# Binder design against a Micrococcales GDSL-like lipase/acylhydrolase

The target is a GDSL-like lipase/acylhydrolase family protein from Micrococcales.

Target sequence: MRIAETVGAPRVVLSSIPPLDDAPELATELNSYLEDLAGEQGWEWVDAAAGLRDGERFAPGMASDGVHPTQEGARVIGEAVREAVSG

Starting minibinder: NNAKAAEMAEFLKTTPLVLVELVPPGKRKKDKKTAKLIAKSLGVKKVEIVPVEVKESDTDKDIVKKIAKAIKKIVNHPGLYIILVQLPKKSNQ

Predicted complex (target, then binder):
Amino acid sequence: MRIAETVGAPRVVLSSIPPLDDAPELATELNSYLEDLAGEQGWEWVDAAAGLRDGERFAPGMASDGVHPTQEGARVIGEAVREAVSG
Amino acid sequence: NNAKAAEMAEFLKTTPLVLVELVPPGKRKKDKKTAKLIAKSLGVKKVEIVPVEVKESDTDKDIVKKIAKAIKKIVNHPGLYIILVQLPKKSNQ
Repeated sequence: MRIAETVGAPRVVLSSIPPLDDAPELATELNSYLEDLAGEQGWEWVDAAAGLRDGERFAPGMASDGVHPTQEGARVIGEAVREAVSG
Repeated sequence: NNAKAAEMAEFLKTTPLVLVELVPPGKRKKDKKTAKLIAKSLGVKKVEIVPVEVKESDTDKDIVKKIAKAIKKIVNHPGLYIILVQLPKKSNQ
């Protein structure tokens, strides 16, 4: 129930859910709700999964099983979050 | 500049990465591999995995409420919280 009036508030950085190749609309839909949630709560939203996607599914090389990021996919997420929290 | 980058790198070493893992009922498996890979790239050393049980009957709004509740329970002190969310694998489906 926090809006801009919380004293001593934590800094929360919420990142987008990576794709799910077997249900690509699910990640898209949940990310829309999560972004709204972040706005309502005063949390920062980072679409770190943007670099993982080709449409609504994983781009080539970003996941091995349509669910879990590869080492390269994890690097993309980590770098996006690091940039967001540093800047 | 390098001084500011070094300060952030030191700060991140004590910041936990929190992975909210959406799991089917009865599952207790925690996927530390994905979380550790992301933590390495981000420069954090601590990883916490928080399972959130989701049922097939949960709507998107139900799932988001469960995620929000889990985050609010974790975020109980000032400080930086980095929260990732992972959807469950459907390989048994």

All structures and outcomes here are computed predictions, not measurements.

## The third strand and its neighbours

Trial 1 makes S41A and I82Y. Ser41, on the binder's second helix, hydrogen-bonds to the backbone of target Arg75, while Ile82, on its third strand, rests on target Val81 and Val85. According to the prediction, the pair makes the binder worse at holding the target. Ala41 trades Arg75 for target Ala74 and Arg82, and Tyr82 adds target Val13. The missing serine hydroxyl or the bulky ring could be responsible.

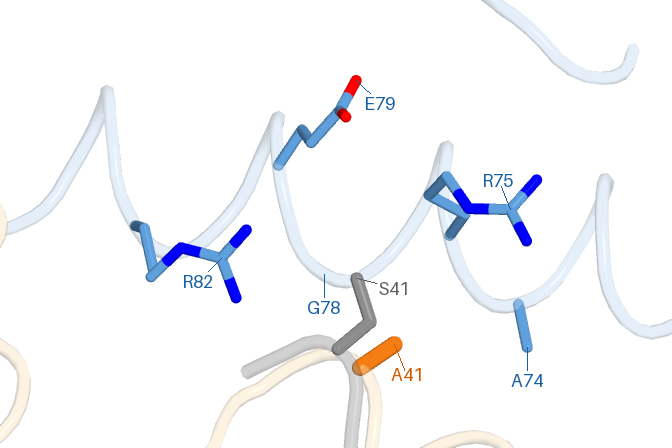
S41A, with the old side chain gray, the new one orange, and target Ala74, Arg75 and Arg82 blue. Only one of the repeated predictions is pictured each time, with dashes for its possible hydrogen bonds; the text counts only contacts that most of the models share.

Trial 2 tries K72L and P78G on the starting design, whose Lys72 lies against target Trp43 and Pro78 against target Gly8. These changes likely leave complex formation about as it was. Leu72 still meets the tryptophan, and Gly78 only grazes the target. Leucine probably supplies what the lysine's aliphatic stem did.

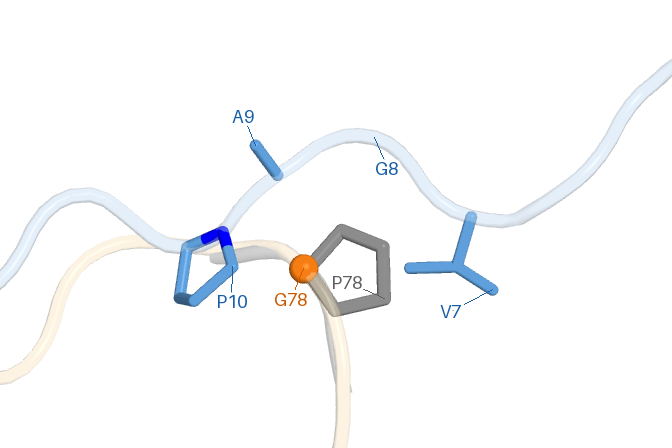
P78G beside target Val7, Gly8, Ala9 and Pro10.

Trial 3 combines K72E and I82E, at the binder's contacts with target Trp43 and with target Val81 and Val85. Here's what they do to this binder: they lower predicted affinity. Glu72 stays on the tryptophan, but Glu82 keeps only Val81. I suspect the cost of placing a carboxylate against a hydrophobic patch.

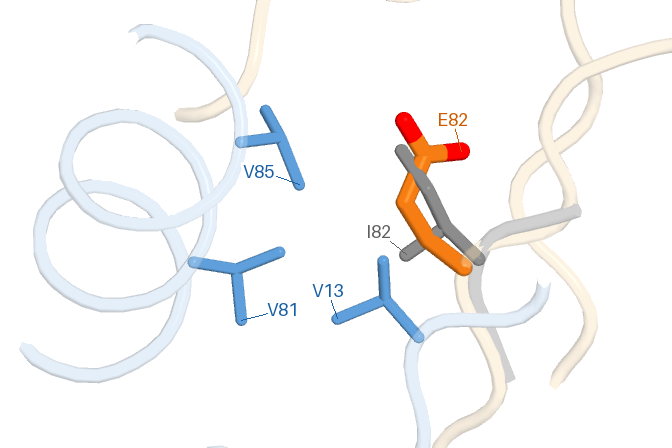
I82E with target Val13, Val81 and Val85.

Trial 4 makes Y81E and P88N. Binder Tyr81 covers target Pro10 and Val12 and pairs through its backbone with target Arg11 and Val13; binder Pro88 just brushes target Leu20. The prediction has the binder holding the target no better or worse. Glu81 loses the packing but keeps the pairing, and Asn88 hardly engages. The backbone seems to matter more than the ring here.

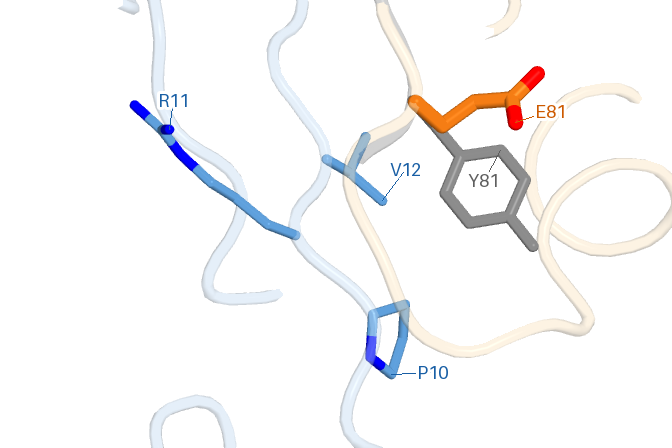
Y81E alongside target Pro10, Arg11 and Val12.

## Around target His68, Trp43 and Glu29

Trial 5 introduces F11L and D31S. Phe11, on the binder's first helix, has no consistent target contact, and Asp31, on its second, hydrogen-bonds to target His68. Together the changes likely favor complex formation, and this design becomes the current lead. Ser31 keeps the bond, binder Gln86 now also meets His68, and Leu11 still has no steady partner. A small neutral side chain may suit the histidine, or leucine may fit the binder's fold better; the trial cannot separate them.

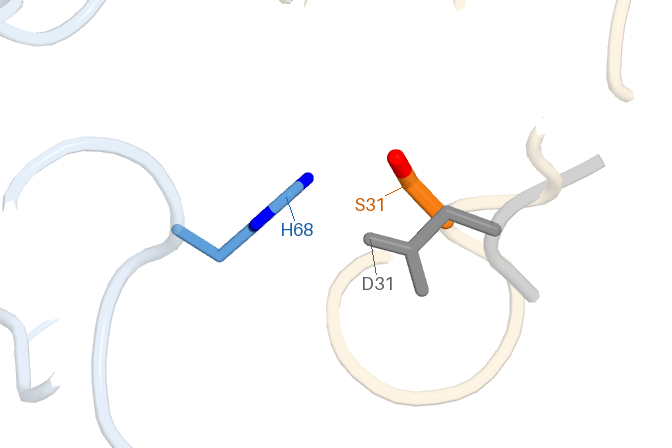
D31S next to target His68.

Trial 6 applies K72Q and P78A where the current lead touches target Trp43 and Gly8. The effect on modelled affinity is negligible. Gln72 stays on the tryptophan and adds a hydrogen bond to target Gln41, while Ala78 keeps the glycine contact. The new bond may do little more than replace one to water.

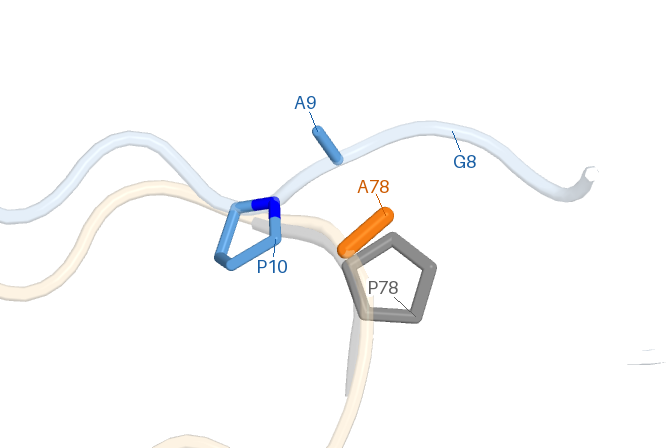
P78A near target Gly8, Ala9 and Pro10.

Trial 7 makes D60P and I82T. Asp60, on the binder's third helix, touches target Leu30 and Tyr33 and sits near the like charge of target Glu29; binder Ile82 touches target Val85. According to the prediction, the binder now holds the target better, and this becomes the current lead. Pro60 lies against Glu29 and Tyr33, plausibly relieving repulsion, while Thr82 has no lasting contact.

The binder also repositions. Its first strand, through Pro16 and Val18, pairs with target Val13 and Ser15 in place of its third strand. Binder Met8, Leu11 and Thr15 meet target Arg82, Val85 and Arg11, respectively. Either change could drive this rearrangement.

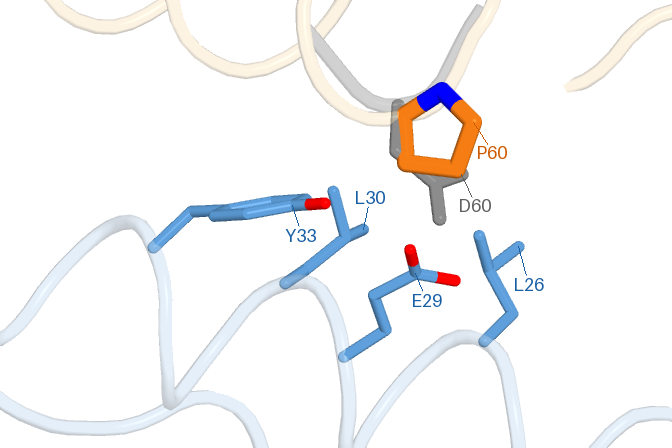
D60P among target Leu26, Glu29, Leu30 and Tyr33.

## The first strand and the flanking helices

Trial 8 tries M8I and P16L. Binder Met8 leans on target Arg82, and binder Pro16 sits on target Val12 while bonding to the Val13 backbone. The pair likely disfavors complex formation. The binder shifts, with Ile8 keeping Arg82 and adding target Ser86, but Leu16 disengaging. Proline may shape the strand for pairing, though a β-branched residue in the first helix could also hurt.

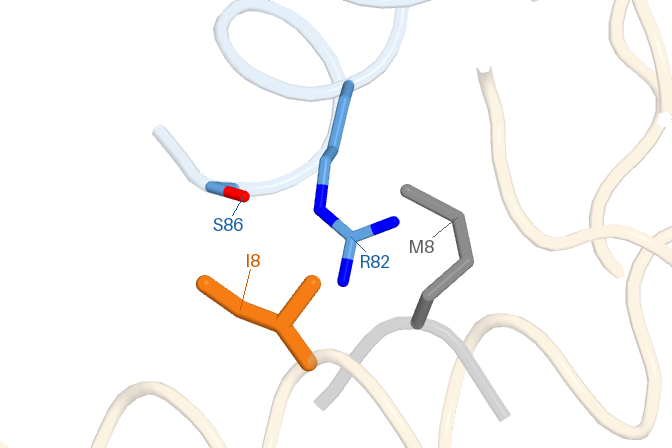
M8I with target Arg82 and Ser86, the old binder superposed on the new pose.

Trial 9 makes I67L and N76H. Binder Ile67 contacts target Leu34, and binder Asn76, in a loop, skims target Pro10. Here's the result: predicted affinity stays about the same. Leu67 keeps its partner, as one might expect of a similar hydrophobe, and His76 settles onto Pro10 without evident benefit.

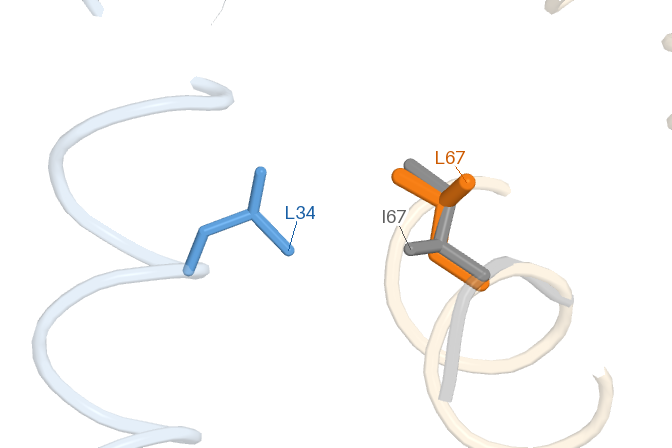
I67L against target Leu34.

Trial 10 puts K30T and S41Q into the binder's second helix. Lys30 forms a salt bridge with target Asp65 and touches target His68; Ser41 hydrogen-bonds with target Ala74 and Arg82. In the prediction, the binder's hold is neither better nor worse. Thr30 retains only the histidine, and Gln41 rests on target Ala74 and Arg75. The lost polar interactions appear dispensable, unless the new packing compensates.

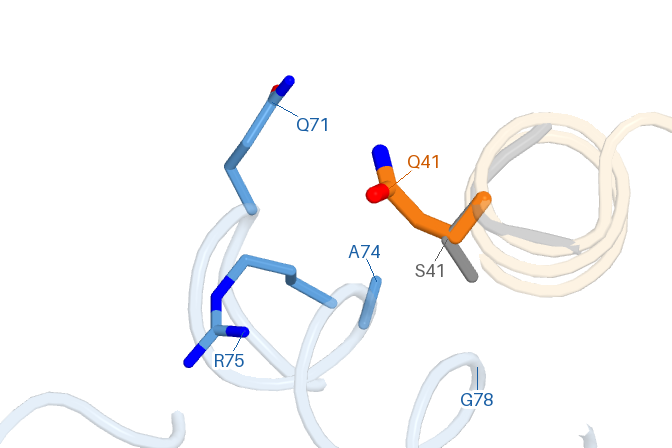
S41Q beside target Gln71, Ala74, Arg75 and Gly78.

Trial 11 puts V64W and A68W into the binder's third helix, where Val64 meets target Tyr33 and Leu34, and Ala68 meets target Leu37. The tryptophans likely work against complex formation. Trp64 adds Leu37 and Trp68 reaches target Gln41 and Trp43, but the binder moves, and its Leu11 and Thr15 lose their partners. The rings probably need more room than this arrangement offers, so local packing comes at a cost elsewhere.

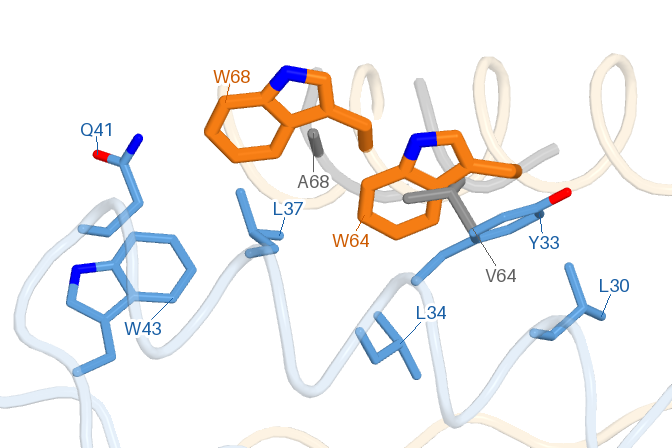
V64W and A68W along target Tyr33, Leu34, Leu37, Gln41 and Trp43.

Trial 12 combines P16N and K30S, replacing the binder's proline beside target Val12 and Val13 and its lysine bridging to target Asp65. What these changes do is lower computed affinity. The pose alters, binder Asn16 disengages, neighbouring Leu17 leaves target Val13, and Ser30 scarcely reaches target His68. Since trial 10 tolerates losing the salt bridge, the proline is the stronger suspect.

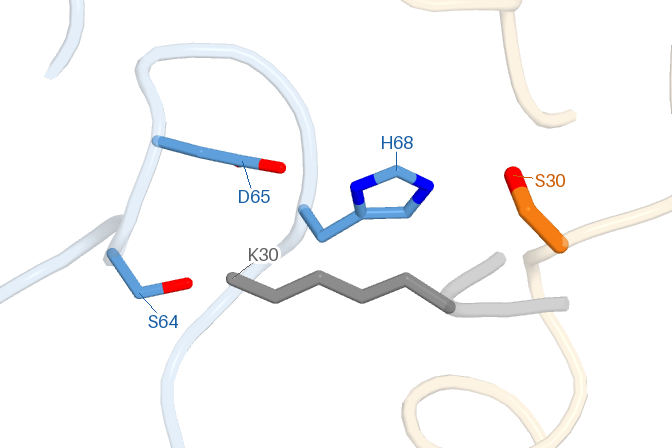
K30S near target Ser64, Asp65 and His68.

Trial 13 makes I63L and V64E. Binder Ile63 touches target Leu30, and binder Val64 touches target Tyr33 and Leu34. According to the prediction, the binder holds about as well as before. Leu63 keeps its contact, while Glu64 retains only Tyr33. Position 64 may be close enough to solvent for a flexible side chain to turn its charge outward.

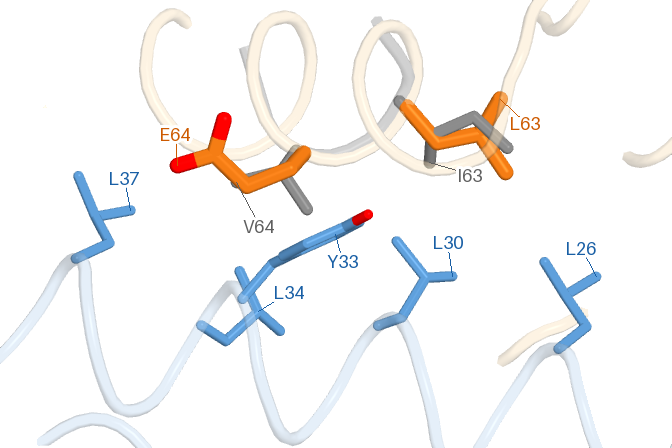
I63L and V64E facing target Leu30, Tyr33 and Leu34.

Trial 14 pairs K27Q with K30S. Both binder lysines lie against target His68, and Lys30 also bridges to target Asp65. Complex formation is likely unaffected. Both new residues touch the histidine, Gln27 with a hydrogen bond, and the salt bridge disappears. That K30S is tolerated here further implicates P16N in trial 12.

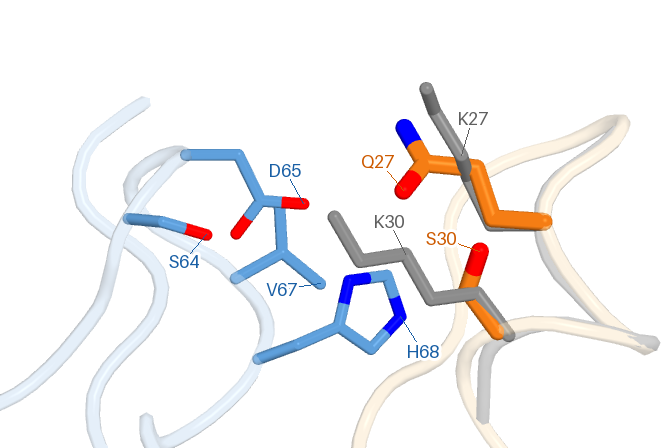
K27Q and K30S around target Asp65, Val67 and His68.

## The target helix bearing Val81, Arg82 and Val85

Trial 15 restores starting residues with L11F and P60D. In the current lead, Leu11 sits on target Val85, and Pro60 on target Glu29 and Tyr33. Here's what the reversal does: it sharply lowers predicted affinity. Phe11 finds no stable contact, Asp60 again approaches the negative Glu29, and the binder shifts, unpairing its Pro16. Repulsion and a poorly fitting ring may both contribute; binder Thr82 evidently cannot maintain the arrangement by itself.

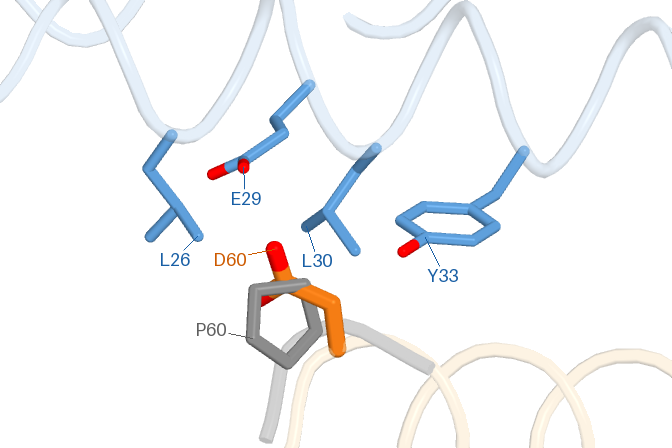
P60D with target Leu26, Glu29, Leu30 and Tyr33.

Trial 16 makes M8K and V64T, where binder Met8 contacts target Arg82 and binder Val64 contacts target Tyr33 and Leu34. The model makes this binder far worse at holding the target. Lys8 moves to target Ser86, Thr64 exchanges Leu34 for target Leu37, and binder Leu11, Thr15 and Pro16 lose their packing as the pose changes. Because position 64 accepts glutamate in trial 13, I suspect the positive charge introduced near Arg82, although threonine is not cleared.

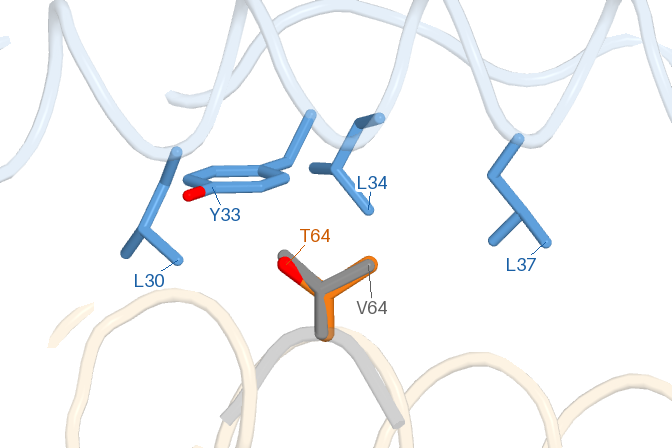
V64T among target Leu30, Tyr33, Leu34 and Leu37.

Trial 17 tries L11F and L42S. Binder Leu11 touches target Val85, and binder Leu42 covers target Gly78 and Val81. The pair likely disfavors complex formation strongly. Ser42 keeps the same neighbours with less nonpolar surface, Phe11 again sits out, and the shifted binder loses packing at its Met8, Thr15 and Pro16. The recurring loss suggests phenylalanine suits this pose poorly, though L11F is never tested alone.

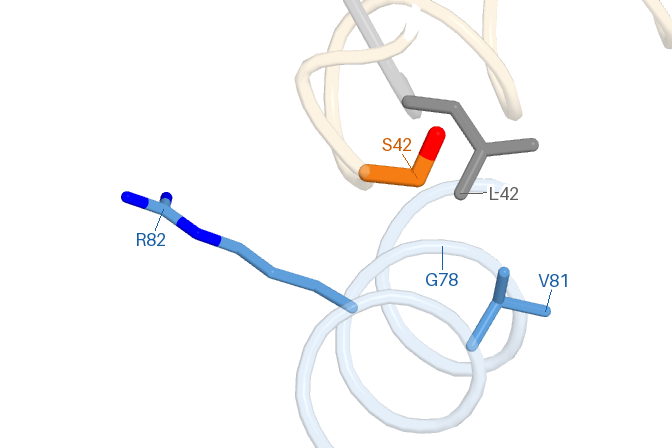
L42S beside target Gly78, Val81 and Arg82.

Trial 18 makes L42F and N76I, replacing the binder's leucine over target Gly78 and Val81 and its asparagine at the edge of target Pro10. The effect is to reduce expected affinity. Phe42 leaves Gly78 and extends to target Arg82 and Val85, while Ile76 makes no steady contact. The binder moves and its Leu11 loses Val85, so the ring may be competing for that patch.

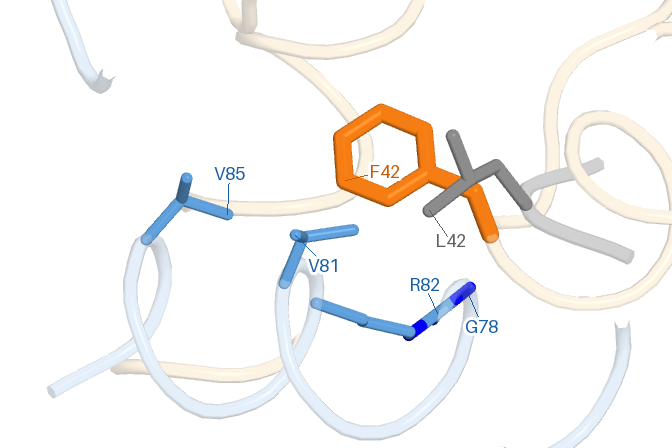
L42F with target Gly78, Val81, Arg82 and Val85.

## The whole interface

The best design is that of trial 7, carrying F11L, D31S, D60P and I82T. It is predicted to be far better than the start, and its interface is modelled with confidence.

Final sequence: NNAKAAEMAELLKTTPLVLVELVPPGKRKKSKKTAKLIAKSLGVKKVEIVPVEVKESDTPKDIVKKIAKAIKKIVNHPGLYTILVQLPKKSNQ

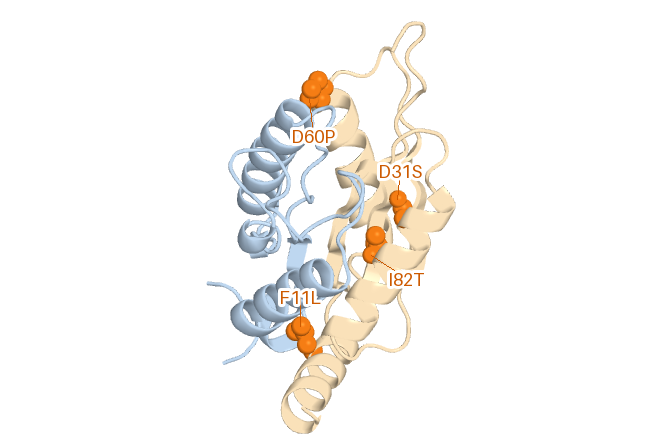
The final complex, with the target pale blue, the binder pale orange and side chains that differ from the start as orange spheres.

The predictions favor a binder whose first strand pairs with target Val13 and Ser15, with proline at binder position 16 and aliphatic residues at 17, 18, 20 and 22. On one flank, they favor medium-sized hydrophobes: binder Met8, Leu11 and Leu42 against target Arg82, Val85 and Val81, respectively. On the other, they favor uncharged Pro60 beside target Glu29, aliphatic residues at binder 63 and 67 against target Leu30 and Leu34, and modest bulk at binder 64 and 68. A small polar residue at binder 31 appears to suit target His68. Since changes always come in pairs, these individual preferences remain inferences.

Binder positions 27, 30 and 72 look tolerant, and extra hydrogen bonds at 27 or 72 bring no clear predicted gain. The predictions argue against replacing binder Pro16, placing like charges near target Glu29 or Arg82, and introducing aromatic rings at binder 11, 42, or 64 and 68 together. Every setback after trial 7 moves the binder and separates its Thr15 from target Arg11, so the favored side chains are those that fit locally while leaving the first strand in place.